Student: The target is a DUF1330 domain-containing protein from Bacteroidota: MNGNKTFLIVNAVPNMDDMASFQSYLSQIVGIFKQYGGSDFQRFKTVEQIMGQGGIKASAIVEFPNTDAIHQMYASEEFNALNDLRKKAYKQEVDLMICEAL

The starting nanobody is: QVQLVESGGGMVQPGGSLRLSCAASGFTFGDHIDSWVRRAPGKGPEWVSVIDSAFDSTSYADSVEGRFTISRDNAKNTLYLQMNSLKPEDTALYYCARLVFDSDEALIYWGQGTQVTVSS

A model of the two together, with the target as the first chain:
């Protein structure tokens, strides 16, 4: 039918030297996604890089009602209160991409 | 109803060993991250060891690296912490915790804790 589904797609490199920060971040961020209409949270582990430069070890996908919901979440106090924890939880800056289903 | 039940704590002399167990029941199959967390007298919680359900990811606090080993027996749905070369500063109430991912939520569940006392 009509209408493209909206997704937040996450590509990341978890900090294996600080899994406590990683676990703490995940325990908080999924609830923030839900607060802004996120649903169907799913995590993926890279098991093998077949092509490309690689480096991404973990990915996630979350459905949102629309792009405005994701922008509101990204601008929120709740999301930004986690900025320091996010920096500890990952080896590098996390890719956050607003995507639409084709 | 989900439940985590720790066991295996007790008193031991410095240099000794203990193995903690955490039996999990009532959880649906799915993505989760398990950990051992300890609380020493007068201190806040310390994540001692973490194992992701993807099992390629284990980590340890610097204070226990090389002495403690986290493991899991999926057939028994049981998490373990092998603690060797115990020191008085390892004295604490040890909890297992499970972070469970549902489609809409990430929820952390705690056991009741098991006491470990390392003393001469």
């Amino acid at each position: 039918m009509n209408g493209n589904k909206t997704f937040l797609i996450v590509n990341a490199v978890p900090n294996m030297d600080d899994m406590a920060s990683f676990q703490s971040y995940l325990s908080q961020i999924v609830g923030i996604f839900k607060q802004y209409g996120g649903s169907d949270f799913q995590r993926f582990k890279t098991v093998e890089q077949i092509m490309g430069q690689g480096g991404i070890k973990a990915s996630a996908i979350v459905e949102f009602p629309n792009t405005d919901a994701i922008h509101q979440m990204y601008a929120s106090e709740e999301f930004n209160a986690l900025n320091d924890l996010r920096k500890k939880a990952y080896k590098q800056e996390v890719d956050l991409m607003i995507c639409e289903a084709l | 109803q989900v439940q985590l039940v720790e066991s295996g704590g007790g008193m031991v002399q410095p240099g000794g060993s203990l193995r903690l167990s955490c039996a999990a029941s009532g959880f649906t199959f799915g993505d989760h991250i398990d950990s051992w967390v300890r609380r020493a007298p007068g201190k806040g919680p310390e994540w001692v060891s973490v194992i992701d359900s993807a099992f390629d990811s284990t980590s340890y606090a610097d204070s226990v690296e090389g002495r403690f080993t986290i493991s899991r027996d999926n057939a028994k749905n049981t998490l373990y912490l092998q603690m060797n070369s115990l020191k008085p500063e390892d004295t604490a109430l040890y909890y297992c915790a499970r972070l469970v991912f549902d489609s809409d939520e990430a929820l952390i569940y705690w056991g009741q804790g098991t006491q470990v006392t390392v003393s001469s």

Tutor: All structures and binding effects here are computed and would need confirming by experiment.

Student: Numbering sequentially along each chain, what does the binder change D104N in CDR3 do?

Tutor: It ranks about the same. Asparagine removes a negative charge near the target's D40, but loses a hydrogen bond to that residue's backbone and contact with S39, so the effects may cancel. The starting design remains the template, the best so far, on which each candidate is built.

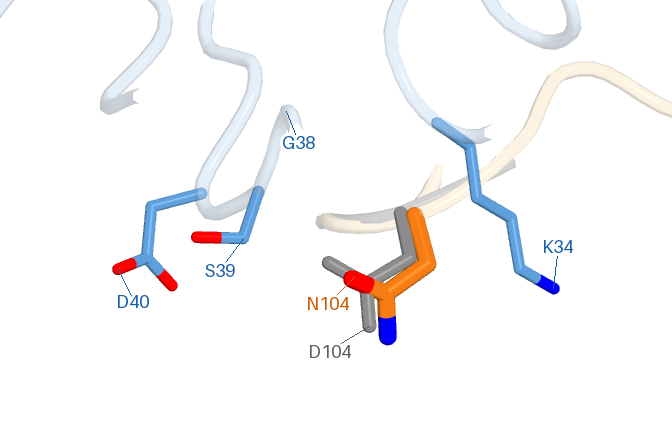
D104N, old side chain gray and new orange, with target K34, G38, S39 and D40 in blue. Dashes in these pictures mark polar contacts in a single prediction; the text counts only contacts that most of the models share.

Student: What about V50M, A54P and F101W?

Tutor: This candidate ranks far worse and has no reliable predicted placement. In the template, V50 touches target M19, A54's backbone bonds to target K45, and F101 lies against target L26, F41 and R43. Added bulk or proline's rigid backbone might spoil that fit.

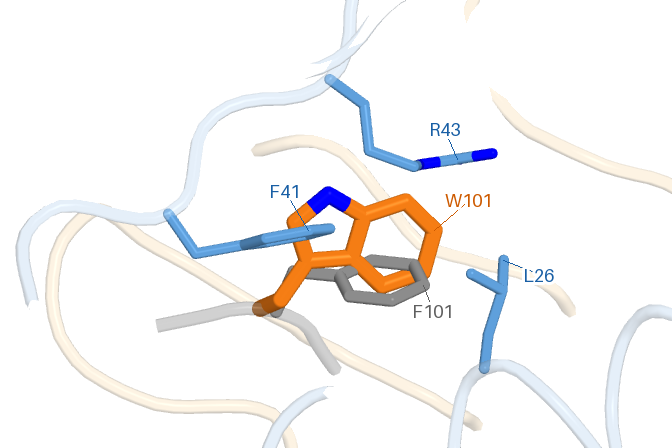
F101W laid onto the template's pose, with target L26, F41 and R43.

Student: And L99E with D104R?

Tutor: They are predicted to impair binding severely, leaving the complex uncertain. The template's L99 rests on the target helix at Q23, L26 and S27, where burying a charge could be costly, but the charge reversal at 104 may also matter.

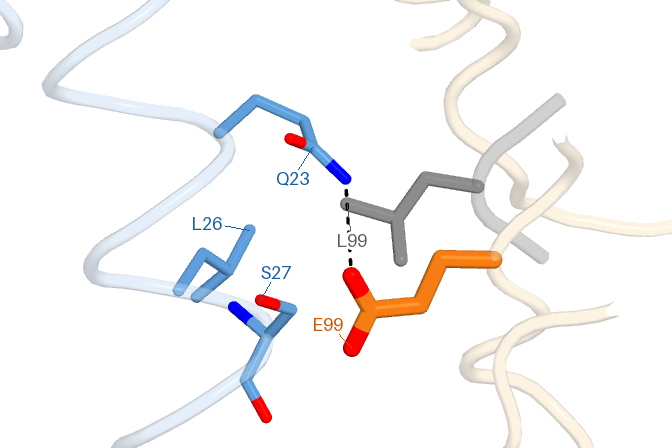
L99E with target Q23, L26 and S27.

Student: How do S57A and S103G fare?

Tutor: They rank far better, and both enter the template. In CDR2, alanine keeps serine's contact with target M16 and adds M19, plausibly suiting these nonpolar methionines. Glycine gives up packing against target D40 but preserves the backbone hydrogen bonds to D40 and F41, which its flexibility may ease. Either change could drive the gain.

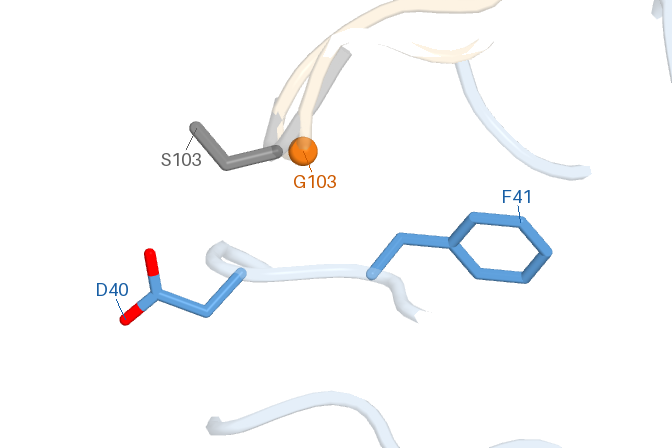
S103G with target D40 and F41.

Student: What happens with D56S and E105T?

Tutor: The candidate is expected to be a weaker binder. Threonine still touches target K34 but cannot form glutamate's salt bridge, and serine loses a glancing contact with target K45. Removing acids near lysines probably costs attraction.

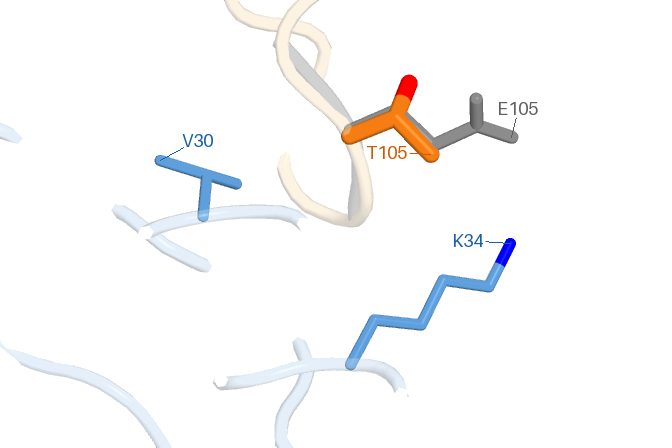
E105T with target V30 and K34.

Student: And D31R with I108L?

Tutor: That ranks far worse. In CDR1, D31 forms a salt bridge with target R43, whereas arginine finds no lasting partner and may be repelled. L108 only grazes target Q23, so the charge reversal is the likelier cause.

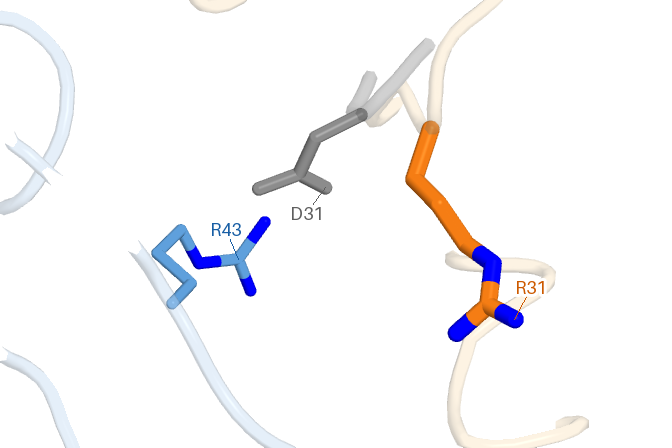
D31R with target R43.

Student: What of H32Y, A57S and D104N?

Tutor: Together they are predicted to impair binding greatly. Position 32 still just brushes target R43, and N104 keeps the bond to target D40's backbone while losing S39. Polar S57 loosens the packing against target M16 and M19, a plausible contributor.

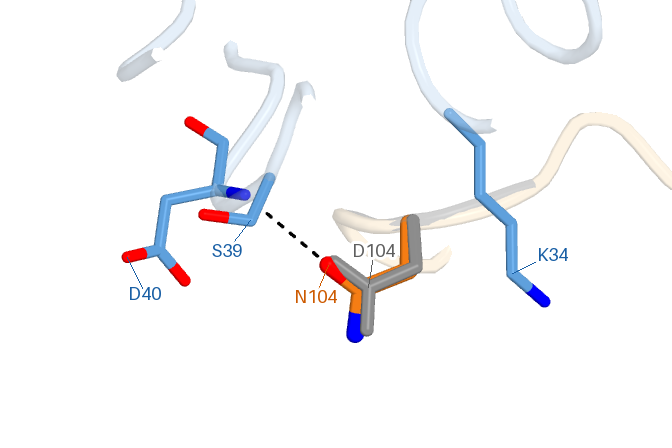
D104N with target K34, S39 and D40.

Student: What does F55L do alone?

Tutor: It ranks better and joins the template. This CDR2 leucine retains phenylalanine's contacts with target M16, F22 and K45, and trades target A58 for P14. A smaller, branched hydrophobic group may fit this patch more comfortably.

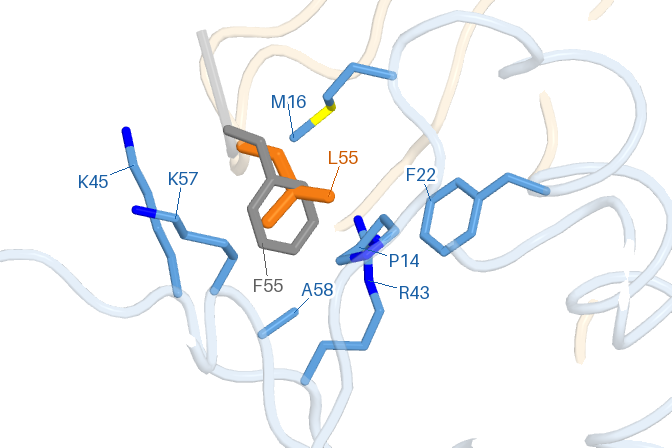
F55L with target residues including P14, M16, F22 and K45.

Student: And D104N on this template?

Tutor: Predicted binding is essentially unchanged, so D104 stays. Asparagine keeps the bond to target D40's backbone, shedding both the charge repulsion and the contact with target S39. The charge here seems dispensable.

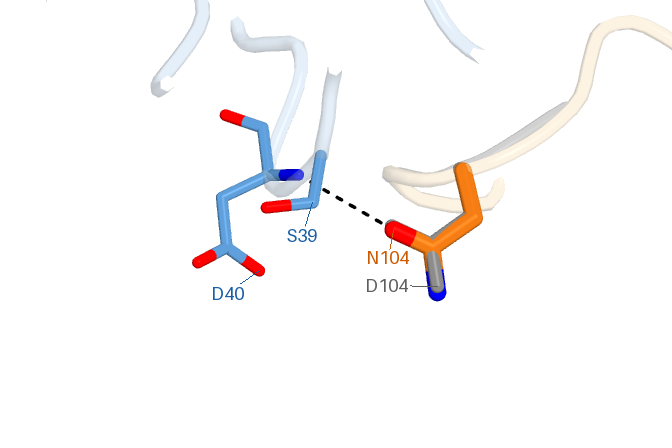
D104N with target S39 and D40.

Student: How about A57I and L99E?

Tutor: Expect a much weaker binder. I57 still touches target M16 and M19, but the binder's L55 loses M16, perhaps through crowding. E99 gains hydrogen bonds to target S27 while losing Q23, and those bonds may not repay the cost of stripping water from a charge.

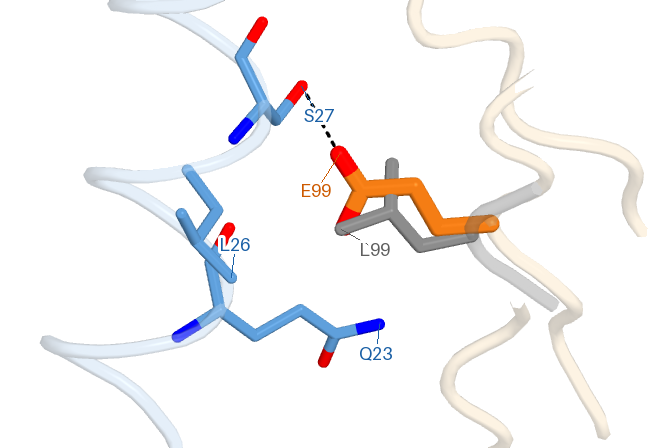
L99E with target Q23, L26 and S27.

Student: What comes of I33Q, A54D and E105W?

Tutor: The candidate ranks far worse, with no dependable structure to explain why. Glutamine makes position 33 polar where isoleucine meets target F22, Q23 and R43, aspartate adds charge near target K45, and tryptophan cannot form a salt bridge with target K34.

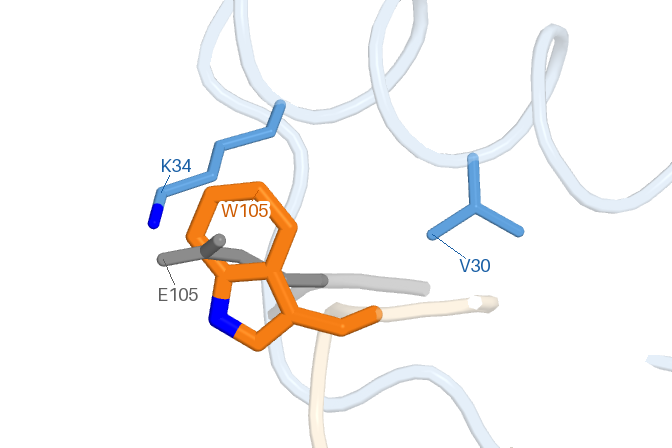
E105W with target V30 and K34.

Student: And H32Y with G103S?

Tutor: They are predicted to impair binding. Tyrosine loses histidine's faint contact with target R43, while serine keeps the backbone bonds to target D40 and F41. These contacts do not readily explain the drop.

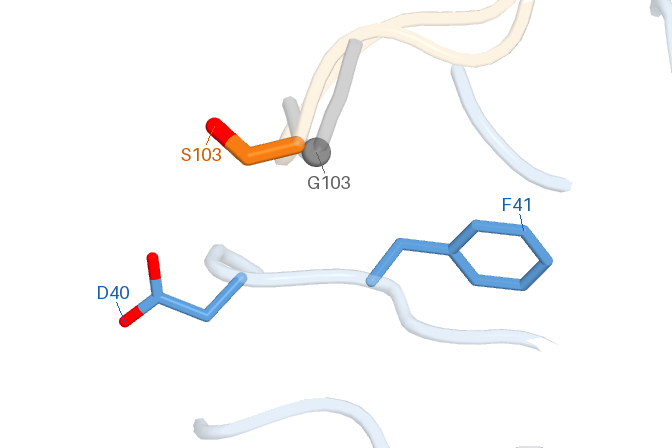
G103S with target D40 and F41.

Student: What about D52E, T58A and I108Y?

Tutor: This is expected to be a stronger binder and becomes the template. In CDR3, tyrosine lies against target Q23 and S27, where isoleucine hardly reaches Q23. E52 keeps the salt bridge to target R43 but loses M19, and binder position 58 stays peripheral. Fuller coverage of the helix may help, though no change is isolated.

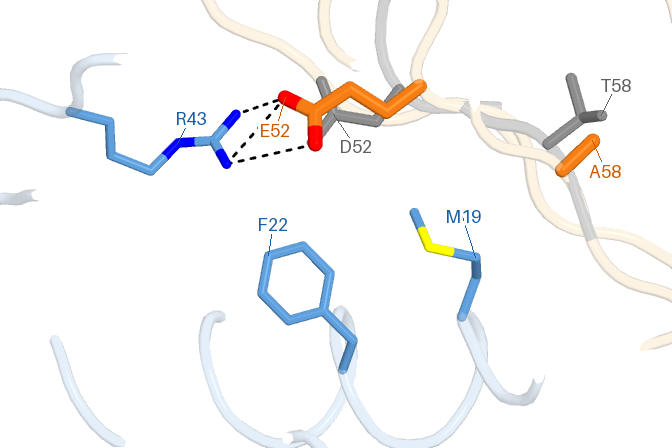
D52E and T58A with target M19, F22 and R43.

Student: What does A57V do?

Tutor: It ranks worse. Valine touches target M16 but loses M19, and the binder's L55 loses target F22. The site probably has too little room for a branched side chain.

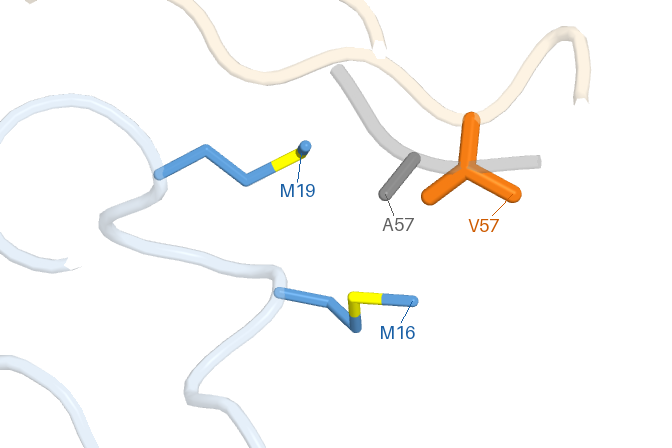
A57V with target M16 and M19.

Student: And E52D, L55F and F101E?

Tutor: They are predicted to impair binding sharply. The salt bridge to target R43 passes from position 52 to E101, which lacks phenylalanine's contacts with target L26 and V30. F55 exchanges target F22 for K45 and A58. Since D52 and F55 appear in earlier templates, losing the ring at 101 is the main suspect.

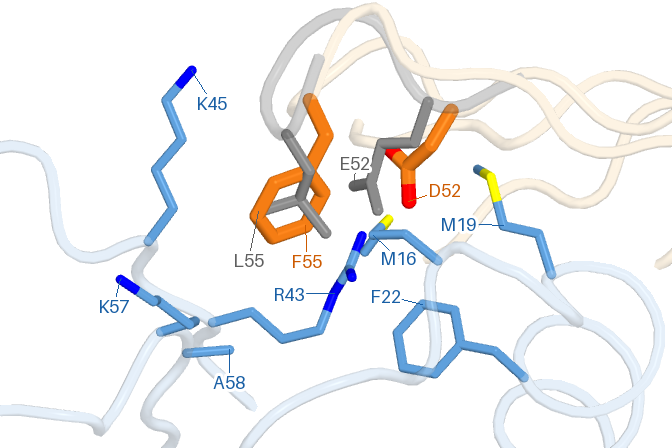
L55F and E52D with target residues including M16, F22, R43 and K45.

Student: How does D31Y fare?

Tutor: It ranks far worse. Tyrosine leans against target R43 without pairing with its charge, and the binder's E52 loses its own bridge to that arginine. This single change argues strongly for an acid at 31.

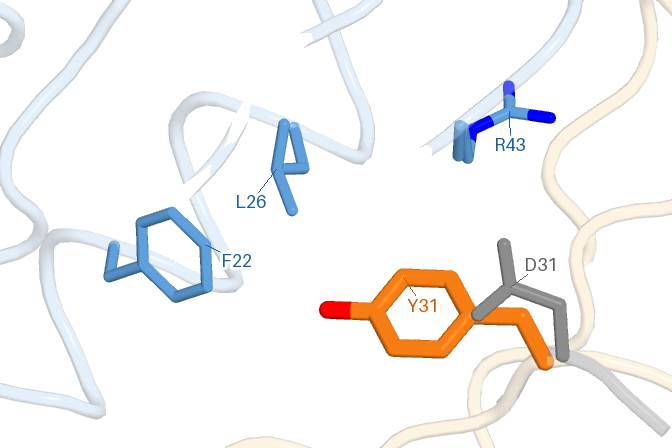
D31Y with target F22, L26 and R43.

Student: What of A54Y and G103D?

Tutor: A much weaker binder is expected. Y54 keeps the backbone bond to target K45 and adds packing there. D103 remains bonded to target F41, but loses the backbone bond to target D40 and brings a like charge close to it, which probably unsettles the pairing.

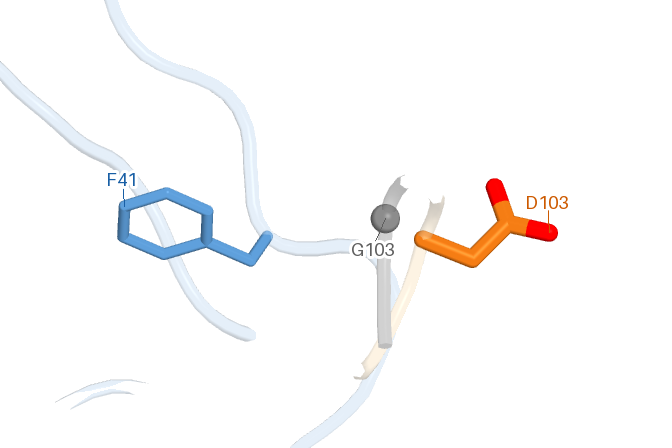
G103D with target F41.

Student: And I33F with F101Y?

Tutor: This pair ranks far worse. F33 adds target L26 to its contacts with F22 and Q23, while Y101 gains a hydrogen bond to target R43 but loses V30 and F41. The binder's A57 also leaves both target methionines, suggesting that the extra bulk shifts the fit.

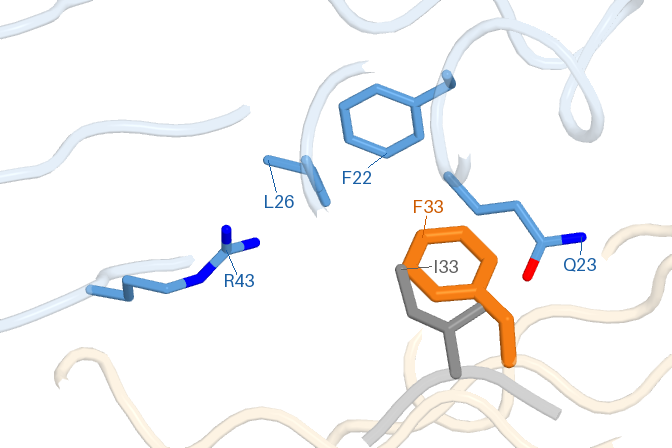
I33F with target F22, Q23, L26 and R43.

Student: What happens with E52L, A57L and G103I?

Tutor: They are predicted to impair binding heavily, and the new contacts are too uncertain to read. L52 cannot form a salt bridge with target R43, and the other changes may crowd sites held by very small residues. The template stands.

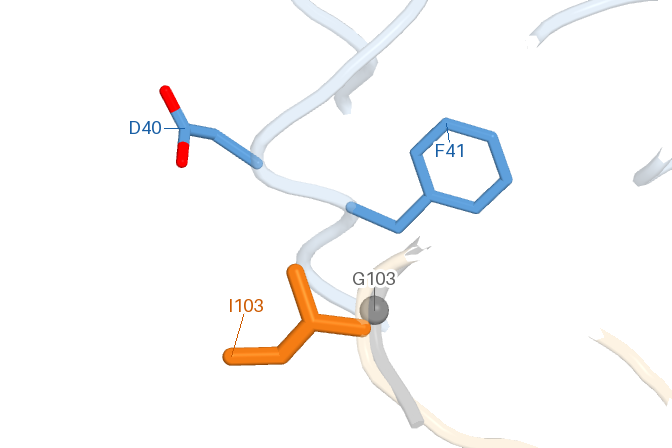
G103I with target D40 and F41.

Student: Which design ranks best overall?

Tutor: The one carrying D52E, F55L, S57A, T58A, S103G and I108Y, which ranks far better than the start and has a confidently predicted interface: QVQLVESGGGMVQPGGSLRLSCAASGFTFGDHIDSWVRRAPGKGPEWVSVIESALDAASYADSVEGRFTISRDNAKNTLYLQMNSLKPEDTALYYCARLVFDGDEALYYWGQGTQVTVSS

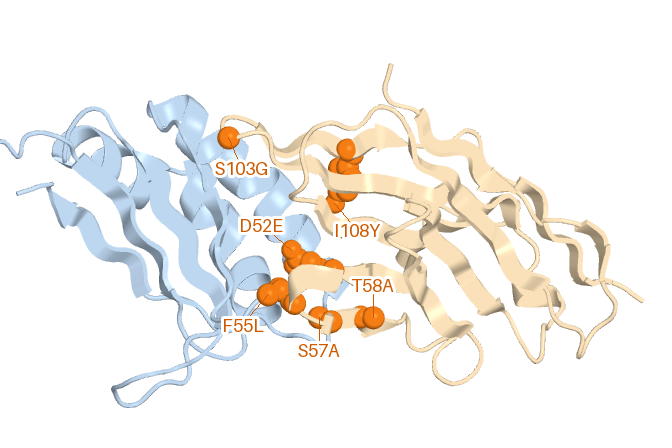
The final complex, target pale blue and binder pale orange, with side chains that differ from the start as orange spheres.

Student: So what does this target want from a binder?

Tutor: The predictions favor acids facing its positive charges: binder D31 and E52 at target R43, and binder E105 at target K34, with the clearest evidence for D31. Along the target helix from F22 to V30, they favor packing by the binder's largely nonpolar I33, L99, F101 and Y108. Near target M16 and M19, they prefer leucine at binder position 55 and little alanine at 57. Glycine at 103 appears to suit backbone pairing with target D40 and F41, while 104 accepts aspartate or asparagine.

They disfavor removing the acid at 31 or enlarging 57. Judging only from combined changes, they also disfavor charge at 99, 101 or 103 and extra bulk at 33, 101 or 103.